The target is an isochorismatase-like domain-containing protein from bacteria.

Target sequence: MAKNDQQSFPDIAANAVLLVDVINDLEFEGGKAILEHALPMAERLAALKAKAREAAVPIIYLNDNFGQWRSDFRAVVEQNVNGDVRGQPIAQRLQPESEDYFVLKPKHSGFFGTTLETLLRFLQTRRLVIGGLTTDMCVHFTAMDAYLRDYKVHIPCDGSAASSPAIHEQAIRYMARQLKADTAPVSDVDFP

Starting minibinder sequence: RRERRRRYRKLLPYFESEIRKLAALRENLKRAGRPESHVRYVEDQIAFVKKIYDKTLAAYRAA

Modelled complex:
Amino acid sequence: MAKNDQQSFPDIAANAVLLVDVINDLEFEGGKAILEHALPMAERLAALKAKAREAAVPIIYLNDNFGQWRSDFRAVVEQNVNGDVRGQPIAQRLQPESEDYFVLKPKHSGFFGTTLETLLRFLQTRRLVIGGLTTDMCVHFTAMDAYLRDYKVHIPCDGSAASSPAIHEQAIRYMARQLKADTAPVSDVDFP
Amino acid sequence: RRERRRRYRKLLPYFESEIRKLAALRENLKRAGRPESHVRYVEDQIAFVKKIYDKTLAAYRAA
């Protein structure tokens, strides 16, 4: 959490926004299909960030470390925002800002093997709005871990993407039913 | 104010427990000969939780 060292921690925050794997070069096989669906998602997540920022709701990036167990998020951001990589448009649109939090994750869930829960308990957060890539994998695994920890979970139906609309929609329906997730679109997200 | 003090009081033992778990993990990784990058990742986590603990403790004492 390198950025957190340069800023005071926020006051108590009942809500937090989790952005899963949005700083991603998408150079792996299947990344092209994901990019197609991630571009509209990025616009919705930019709107979500704006709502969160206006309401002083913390924004936390949960990013795969690609199995390398590294803690250098600045390098990941630099490579994706300024590099010639497939995921550059997403990373540029959703570029982390100085007040944003960041967690590198070694596995699919943002909770597994990370300091995410420590941060959320410090903030006394009760509700998580979760978006990013992919709906059926890292978003799903993170939402499941959040549900098991009694967080209220909102996964906007237009705030994540998978390799196809069918896979995405199936994952959304599953989470709405099994994790009791709110799936209303980003436009309906309110921070009271 | 009394509610803030009670919340901090609940959090301190949780953070202490997290530091202990991470320290044990660090030692297990070293014993198993795991890559230094894995050990460093855990050390960064320990440092983060210690900062959270210190901030929580200071707030608790001030409340």

All structures and binding outcomes described here are computed predictions, and none is a measurement.

Q: How does a mutant with Y41M and Q45N, both in binder helix 2, compare with the starting design?

A: It ranks lower, so the start remains the baseline, the best design so far. In the start, binder Tyr41 rests against target Trp69 and hydrogen-bonds to the backbone of target Leu104 and Gly113. Binder Gln45 also bonds to that glycine and lies against target Thr115. The mutant cannot be placed reliably. Methionine lacks the hydroxyl and asparagine has a shorter reach, so either replacement could undo these contacts.

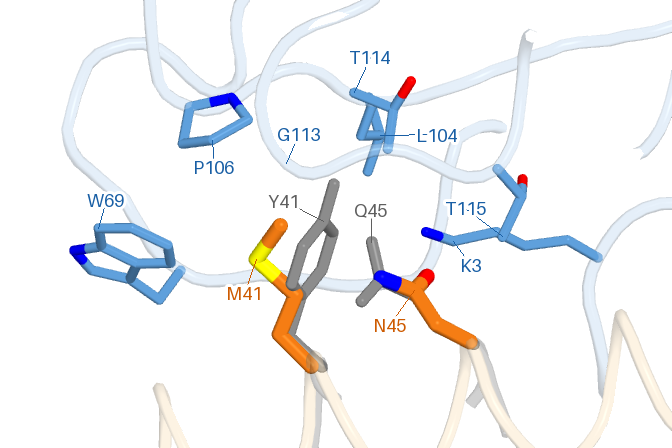
Y41M and Q45N, with old side chains gray, new ones orange, and target residues including Trp69, Leu104, Gly113 and Thr115 blue. Each close-up shows one of several predicted models, with close polar atoms joined by dashes; the text follows the consensus of the predictions, so the two can differ.

Q: What happens with L11E, Y14K and E18A in helix 1, plus T56Y in helix 2?

A: Predicted binding is far worse, with no dependable pose. In the baseline, binder Tyr14 lies along target Arg121, while binder Leu11, Glu18 and Thr56 only graze target Arg121, Thr118 and Phe122, respectively. A lysine at position 14 might repel the arginine, but its effect cannot be separated from the other replacements.

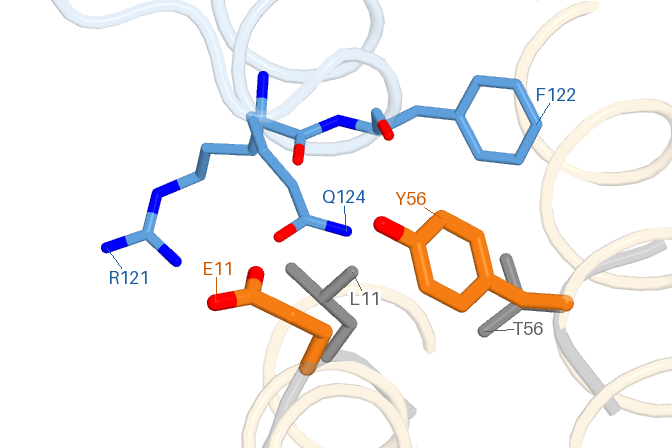
T56Y and L11E, overlaid on the baseline pose, near target Arg121, Phe122 and Gln124.

Q: What does K51Y in helix 2 do?

A: The ranking hardly moves, and the baseline stays. Binder Lys51 forms a salt bridge with target Asp5, whereas the tyrosine finds no lasting partner. The bridge appears to add little, as is common for charge pairs exposed to water.

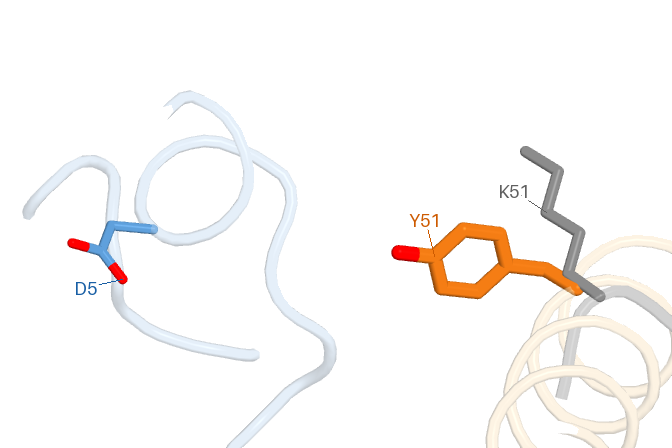
K51Y beside target Asp5.

Q: How does I52Q, at the next position, fare?

A: This mutant ranks far lower. Binder Ile52 sits against target Thr118 and Phe122, and with glutamine there the binder's placement becomes uncertain. A polar amide probably gives up water on this largely nonpolar patch without gaining hydrogen bonds in return.

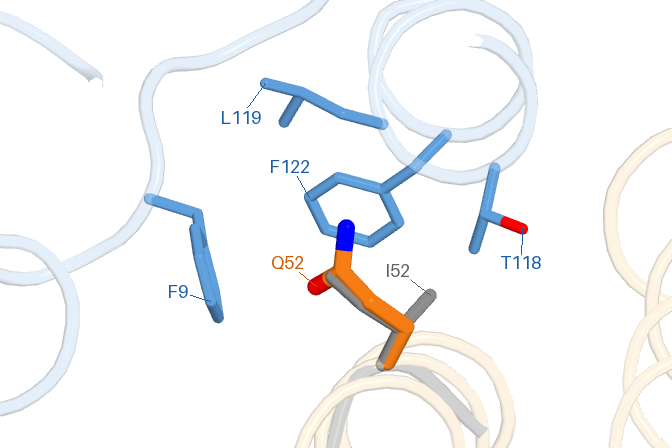
I52Q, overlaid on the baseline pose, among target Phe9, Thr118, Leu119 and Phe122.

Q: What follows from L25K in helix 1?

A: The mutant is predicted to bind far better and becomes the baseline. Binder Leu25 has no persistent contact with the target, and Lys25 just brushes target Gly113. Elsewhere, target Trp69 gains packing from binder Ser37 and a hydrogen bond from binder His38, while binder Tyr41 loses its bond to target Gly113. Lysine may suit an exposed edge better than leucine, but these small shifts do not explain so large a gain.

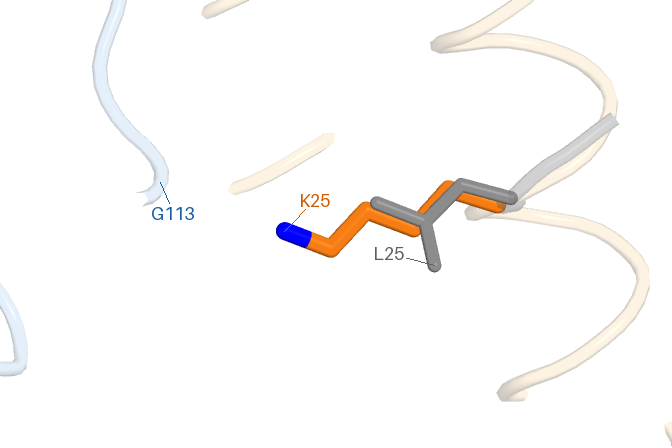
L25K near target Gly113.

Q: With Lys25 in the binder, what is the effect of F15L in helix 1?

A: It ranks about the same and is not kept. Binder Phe15 presses on target Thr118 and Phe122, while the smaller leucine only skims the threonine. Binder Leu11 now reaches target Phe122, and binder Ile52 loses its packing on target Thr118. The gains and losses may roughly cancel.

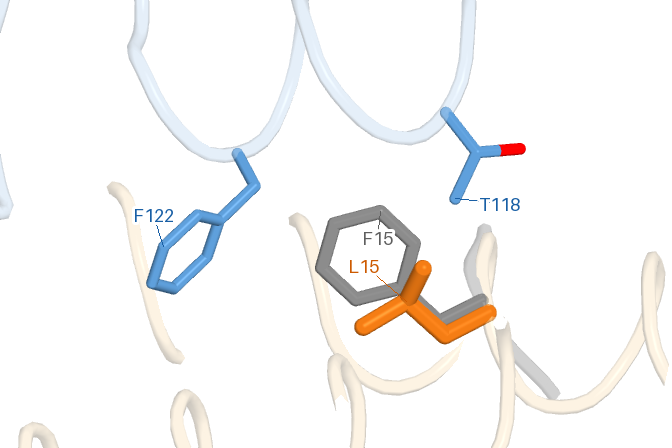
F15L with target Thr118 and Phe122.

Q: What if F15L comes together with I52L?

A: The pair ranks higher, and both replacements enter the baseline. Binder Leu52 keeps the isoleucine's contacts with target Thr118 and Phe122 and adds target Leu119, while binder Leu15 again makes only light contact. Binder Leu11 meets target Phe122, and target Thr118 gains packing from binder Tyr14 and a hydrogen bond from binder Glu18. Binder Ser37 eases off target Trp69.

Since F15L alone is neutral, I52L is the likely source of the gain, at least in this pairing. Leucine branches farther from the backbone than isoleucine, which may fit this patch more closely.

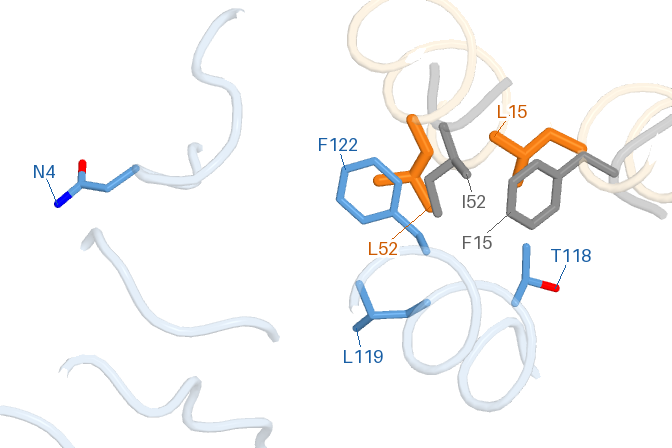
I52L and F15L with target Asn4, Thr118, Leu119 and Phe122.

Q: Where does a mutant with Y14H and K51N rank?

A: It ranks lower than the baseline. Binder Tyr14 covers target Thr118 and Arg121. Histidine stays against the arginine and hydrogen-bonds to it but leaves the threonine, which also loses its bond from binder Glu18. Neither lysine nor asparagine at position 51 holds a contact here, so the weaker coverage of target Thr118 is the likelier cause.

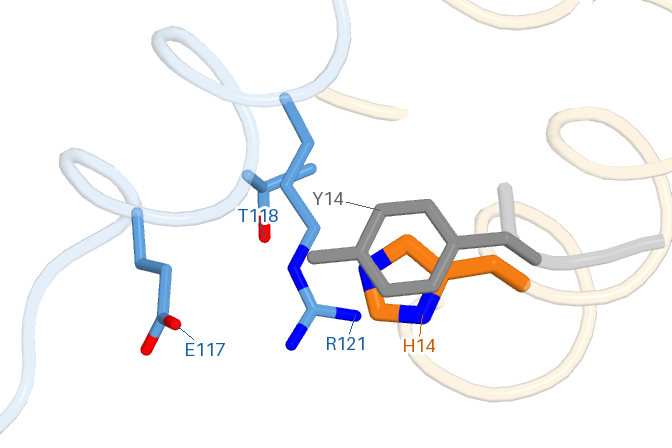
Y14H beside target Glu117, Thr118 and Arg121.

Q: Does H38E in helix 2 change the prediction?

A: Not appreciably, and the baseline stands. Binder His38 both leans on target Trp69 and hydrogen-bonds to it. Glutamate keeps the packing without the bond, and binder Ser37 settles back against the same ring. That hydrogen bond seems dispensable.

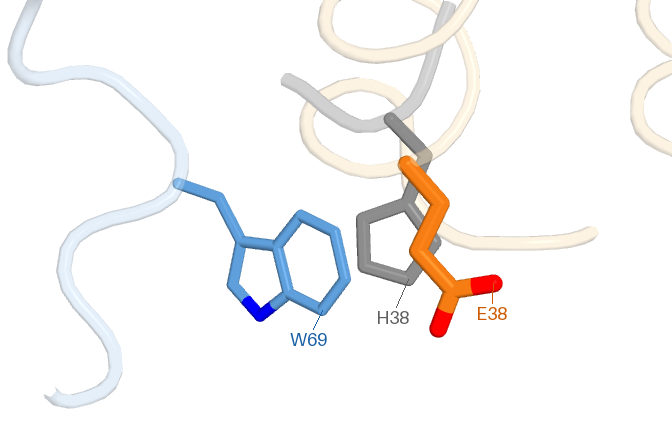
H38E next to target Trp69.

Q: What about S37L, one position earlier?

A: Predicted binding is essentially unchanged, so the serine stays. Binder Ser37 lies at the fringe of target Gln68 and Trp69, and leucine makes fuller contact with the tryptophan. Extra nonpolar contact at this spot apparently brings little.

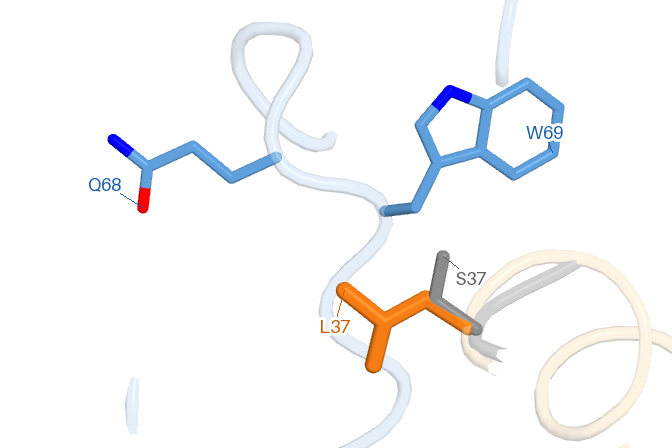
S37L with target Gln68 and Trp69.

Q: How does R4I, near the beginning of helix 1, compare?

A: It ranks about level with the baseline and is not carried forward. Neither binder Arg4 nor the isoleucine engages the target consistently, which probably explains why removing the charge matters so little here.

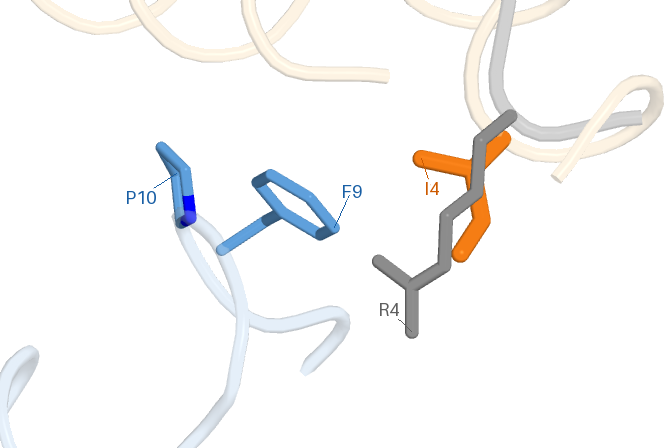
R4I with target Phe9 and Pro10.

Q: What comes of combining R7S in helix 1 with F48V, V49H and L52H in helix 2?

A: The mutant ranks far lower and has no reliable placement. In the baseline, binder Phe48 contacts target Tyr101, Thr115 and Leu119, binder Val49 meets target Thr118, and binder Leu52 spans target Thr118, Leu119 and Phe122. Binder Arg7 only grazes target Ile12 and Gln124. Shrinking the ring and adding polar histidines plausibly dismantles the hydrophobic center of the interface, though no single replacement can be blamed.

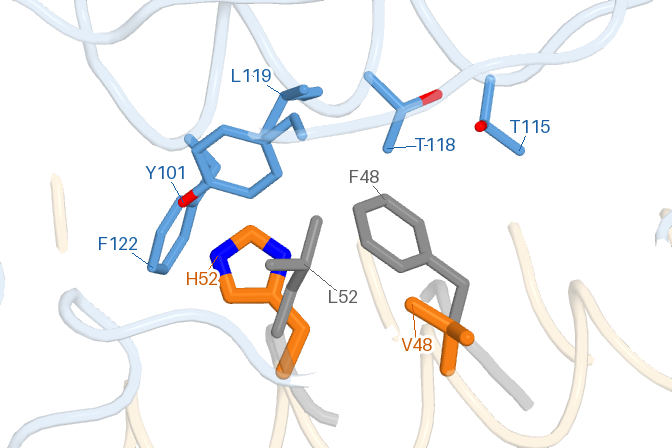
F48V and L52H, overlaid on the baseline pose, with target Tyr101, Thr115, Thr118, Leu119 and Phe122.

Q: What is the result of D44A in helix 2?

A: The ranking is about the same, and the aspartate is retained. Binder Asp44 lies against target Ser71 and hydrogen-bonds to it, whereas alanine scarcely reaches it. The bond may do little more than repay the cost of drawing a carboxylate out of water.

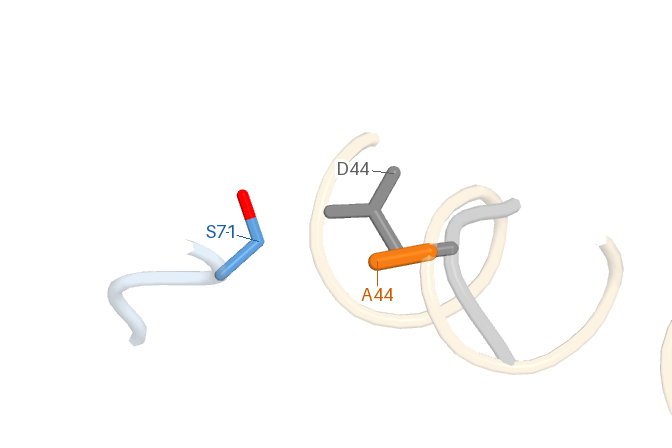
D44A beside target Ser71.

Q: How does the binder respond to E18K with F48Y?

A: It is predicted to bind far worse, and its pose is unresolved. Binder Glu18 hydrogen-bonds to target Thr118, and lysine reverses the charge and cannot accept such a bond. Binder Phe48 nestles against target Tyr101, Thr115 and Leu119, where an added hydroxyl might be crowded or buried without a partner. Either replacement, or both, could be responsible.

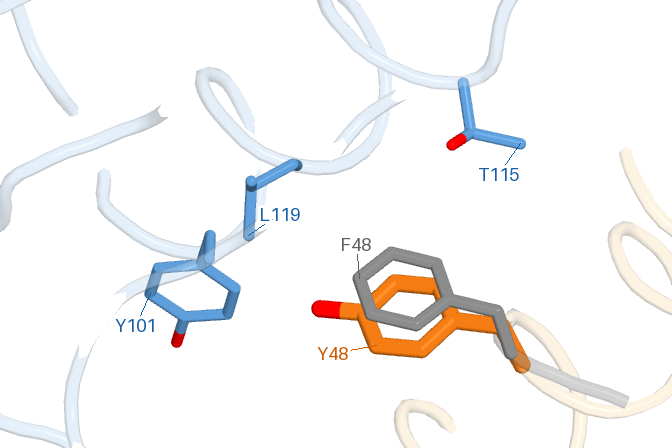
F48Y, overlaid on the baseline pose, among target Tyr101, Thr115 and Leu119.

Q: What do Y8F and L15Y in helix 1 do alongside S37M and H38M in helix 2?

A: Together they rank far lower. Several faint contacts actually firm up: binder Phe8 rests on target Pro10, and binder Met37 on target Trp69 and Arg70. Binder Tyr15 and Tyr41 also gain hydrogen bonds to the target backbone, at Phe122 and Gly113 respectively.

Against that, binder Met38 meets target Trp69 without the histidine's bond, binder Leu11 leaves target Phe122, and binder Glu18 loses its bond to target Thr118. The new tyrosine may disturb how helix 1 sits, but the contacts do not clearly account for the size of the drop.

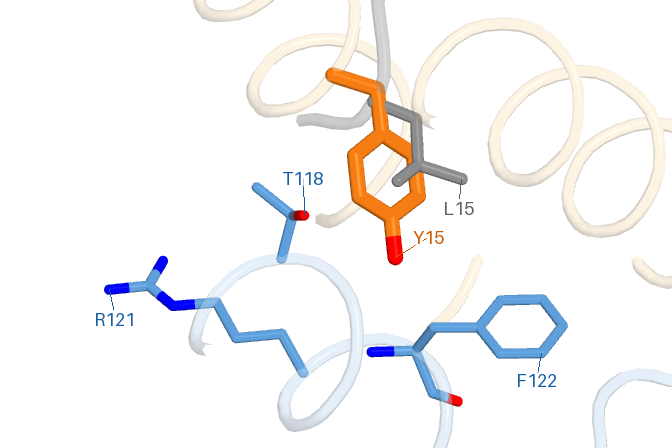
L15Y with target Thr118, Arg121 and Phe122.

Q: How do H38E, Y41F, K55S and T56R, all in helix 2, fare as a group?

A: This mutant is predicted to bind better, and all four replacements pass into the baseline. Binder Phe41 gives up the tyrosine's backbone hydrogen bond but fits against target Trp69, Leu104 and Pro106, a nonpolar cluster suited to a plain ring. Binder Glu38 stays on the tryptophan. Binder Ser55 touches target Phe9, in place of the lysine's contacts with target Gln6 and Gln7.

Where binder Thr56 hardly reaches target Phe122, the longer arginine lies against it and hydrogen-bonds to the backbone of target Pro10 and Asp11. That aspartate also gains packing from binder Arg4, a salt bridge from binder Arg7 and a hydrogen bond from binder Tyr8. H38E alone is neutral, so the gain probably involves the other replacements, in unknown shares.

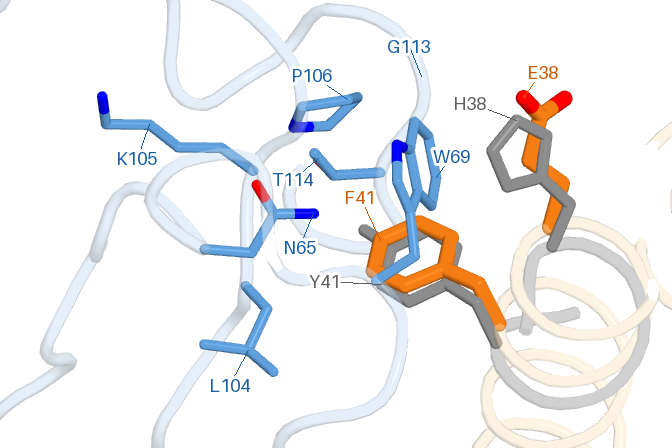
Y41F and H38E amid target residues including Trp69, Leu104 and Pro106.

Q: What happens when Y8R, L11F and Y14F in helix 1 are joined by E38D?

A: The mutant ranks far lower. Binder Arg8 forms a salt bridge with target Asp11 in place of the tyrosine's hydrogen bond and packing, but binder Arg7 and Arg56 lose their links to that residue. Binder Phe11 meets target Gln124 rather than Phe122, which binder Leu15 now contacts. Binder Phe14 packs much as tyrosine does, while the shorter binder Asp38 loses hold of target Trp69. Competition for target Asp11 and reduced cover on the tryptophan may both contribute.

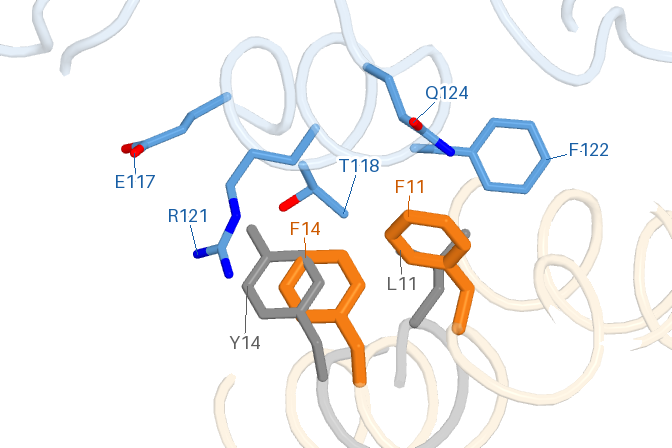
Y14F and L11F with target Glu117, Thr118, Arg121, Phe122 and Gln124.

Q: What is predicted for Y8T, Y14Q and K25M in helix 1 with F48I in helix 2?

A: Modelled binding is far worse, with no trustworthy pose, and the baseline holds. The binder loses the rings of Tyr8 on target Asp11, of Tyr14 on target Thr118 and Arg121, and of Phe48 on target Asn4, Thr115 and Leu119. It also loses the favorable lysine near target Gly113. Reduced packing across both helices is a plausible cause, though the replacements are not tested separately.

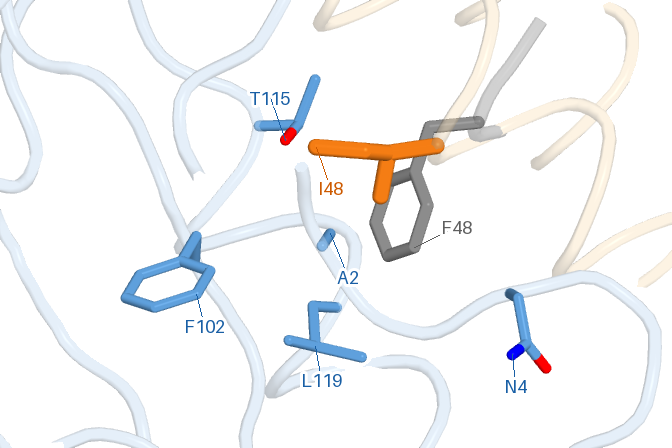
F48I, overlaid on the baseline pose, with target residues including Asn4, Thr115 and Leu119.

The best design overall carries F15L, L25K, H38E, Y41F, I52L, K55S and T56R. It ranks far higher than the start, and its interface is predicted with confidence.

Final sequence: RRERRRRYRKLLPYLESEIRKLAAKRENLKRAGRPESEVRFVEDQIAFVKKLYDSRLAAYRAA

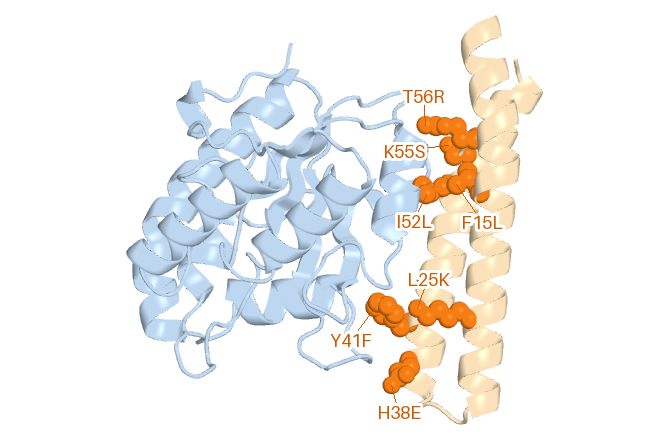
The whole final complex, with the target pale blue, the binder pale orange, and side chains that differ from the start as orange spheres.

For this target, the predictions favor a hydrophobic center, with binder Phe48, Val49 and Leu52 covering target Thr115, Thr118, Leu119 and Phe122. The evidence is clearest at position 52, where leucine appears preferable to isoleucine and glutamine ranks far lower. Every mutant that replaces binder Phe48 also ranks far lower, though always with other replacements present. With the same caution, the predictions favor keeping binder Tyr14 across target Thr118 and Arg121, and binder Glu18 as a hydrogen-bond partner for the threonine.

On one side of this center, the favored binder sets Phe41 against target Trp69, Leu104 and Pro106, with a side chain at position 38 long enough to reach the tryptophan. On the other, binder Arg7, Tyr8 and Arg56 offer positive charge and hydrogen-bond donors around target Asp11. Lysine is strongly preferred to leucine at binder position 25, despite making little contact.

Binder positions 4, 15, 37, 38, 44 and 51 each tolerate the single replacement tried there. The predictions argue against putting polar side chains in the hydrophobic center, and against adding peripheral contacts at the expense of those around target Thr118 and Phe122.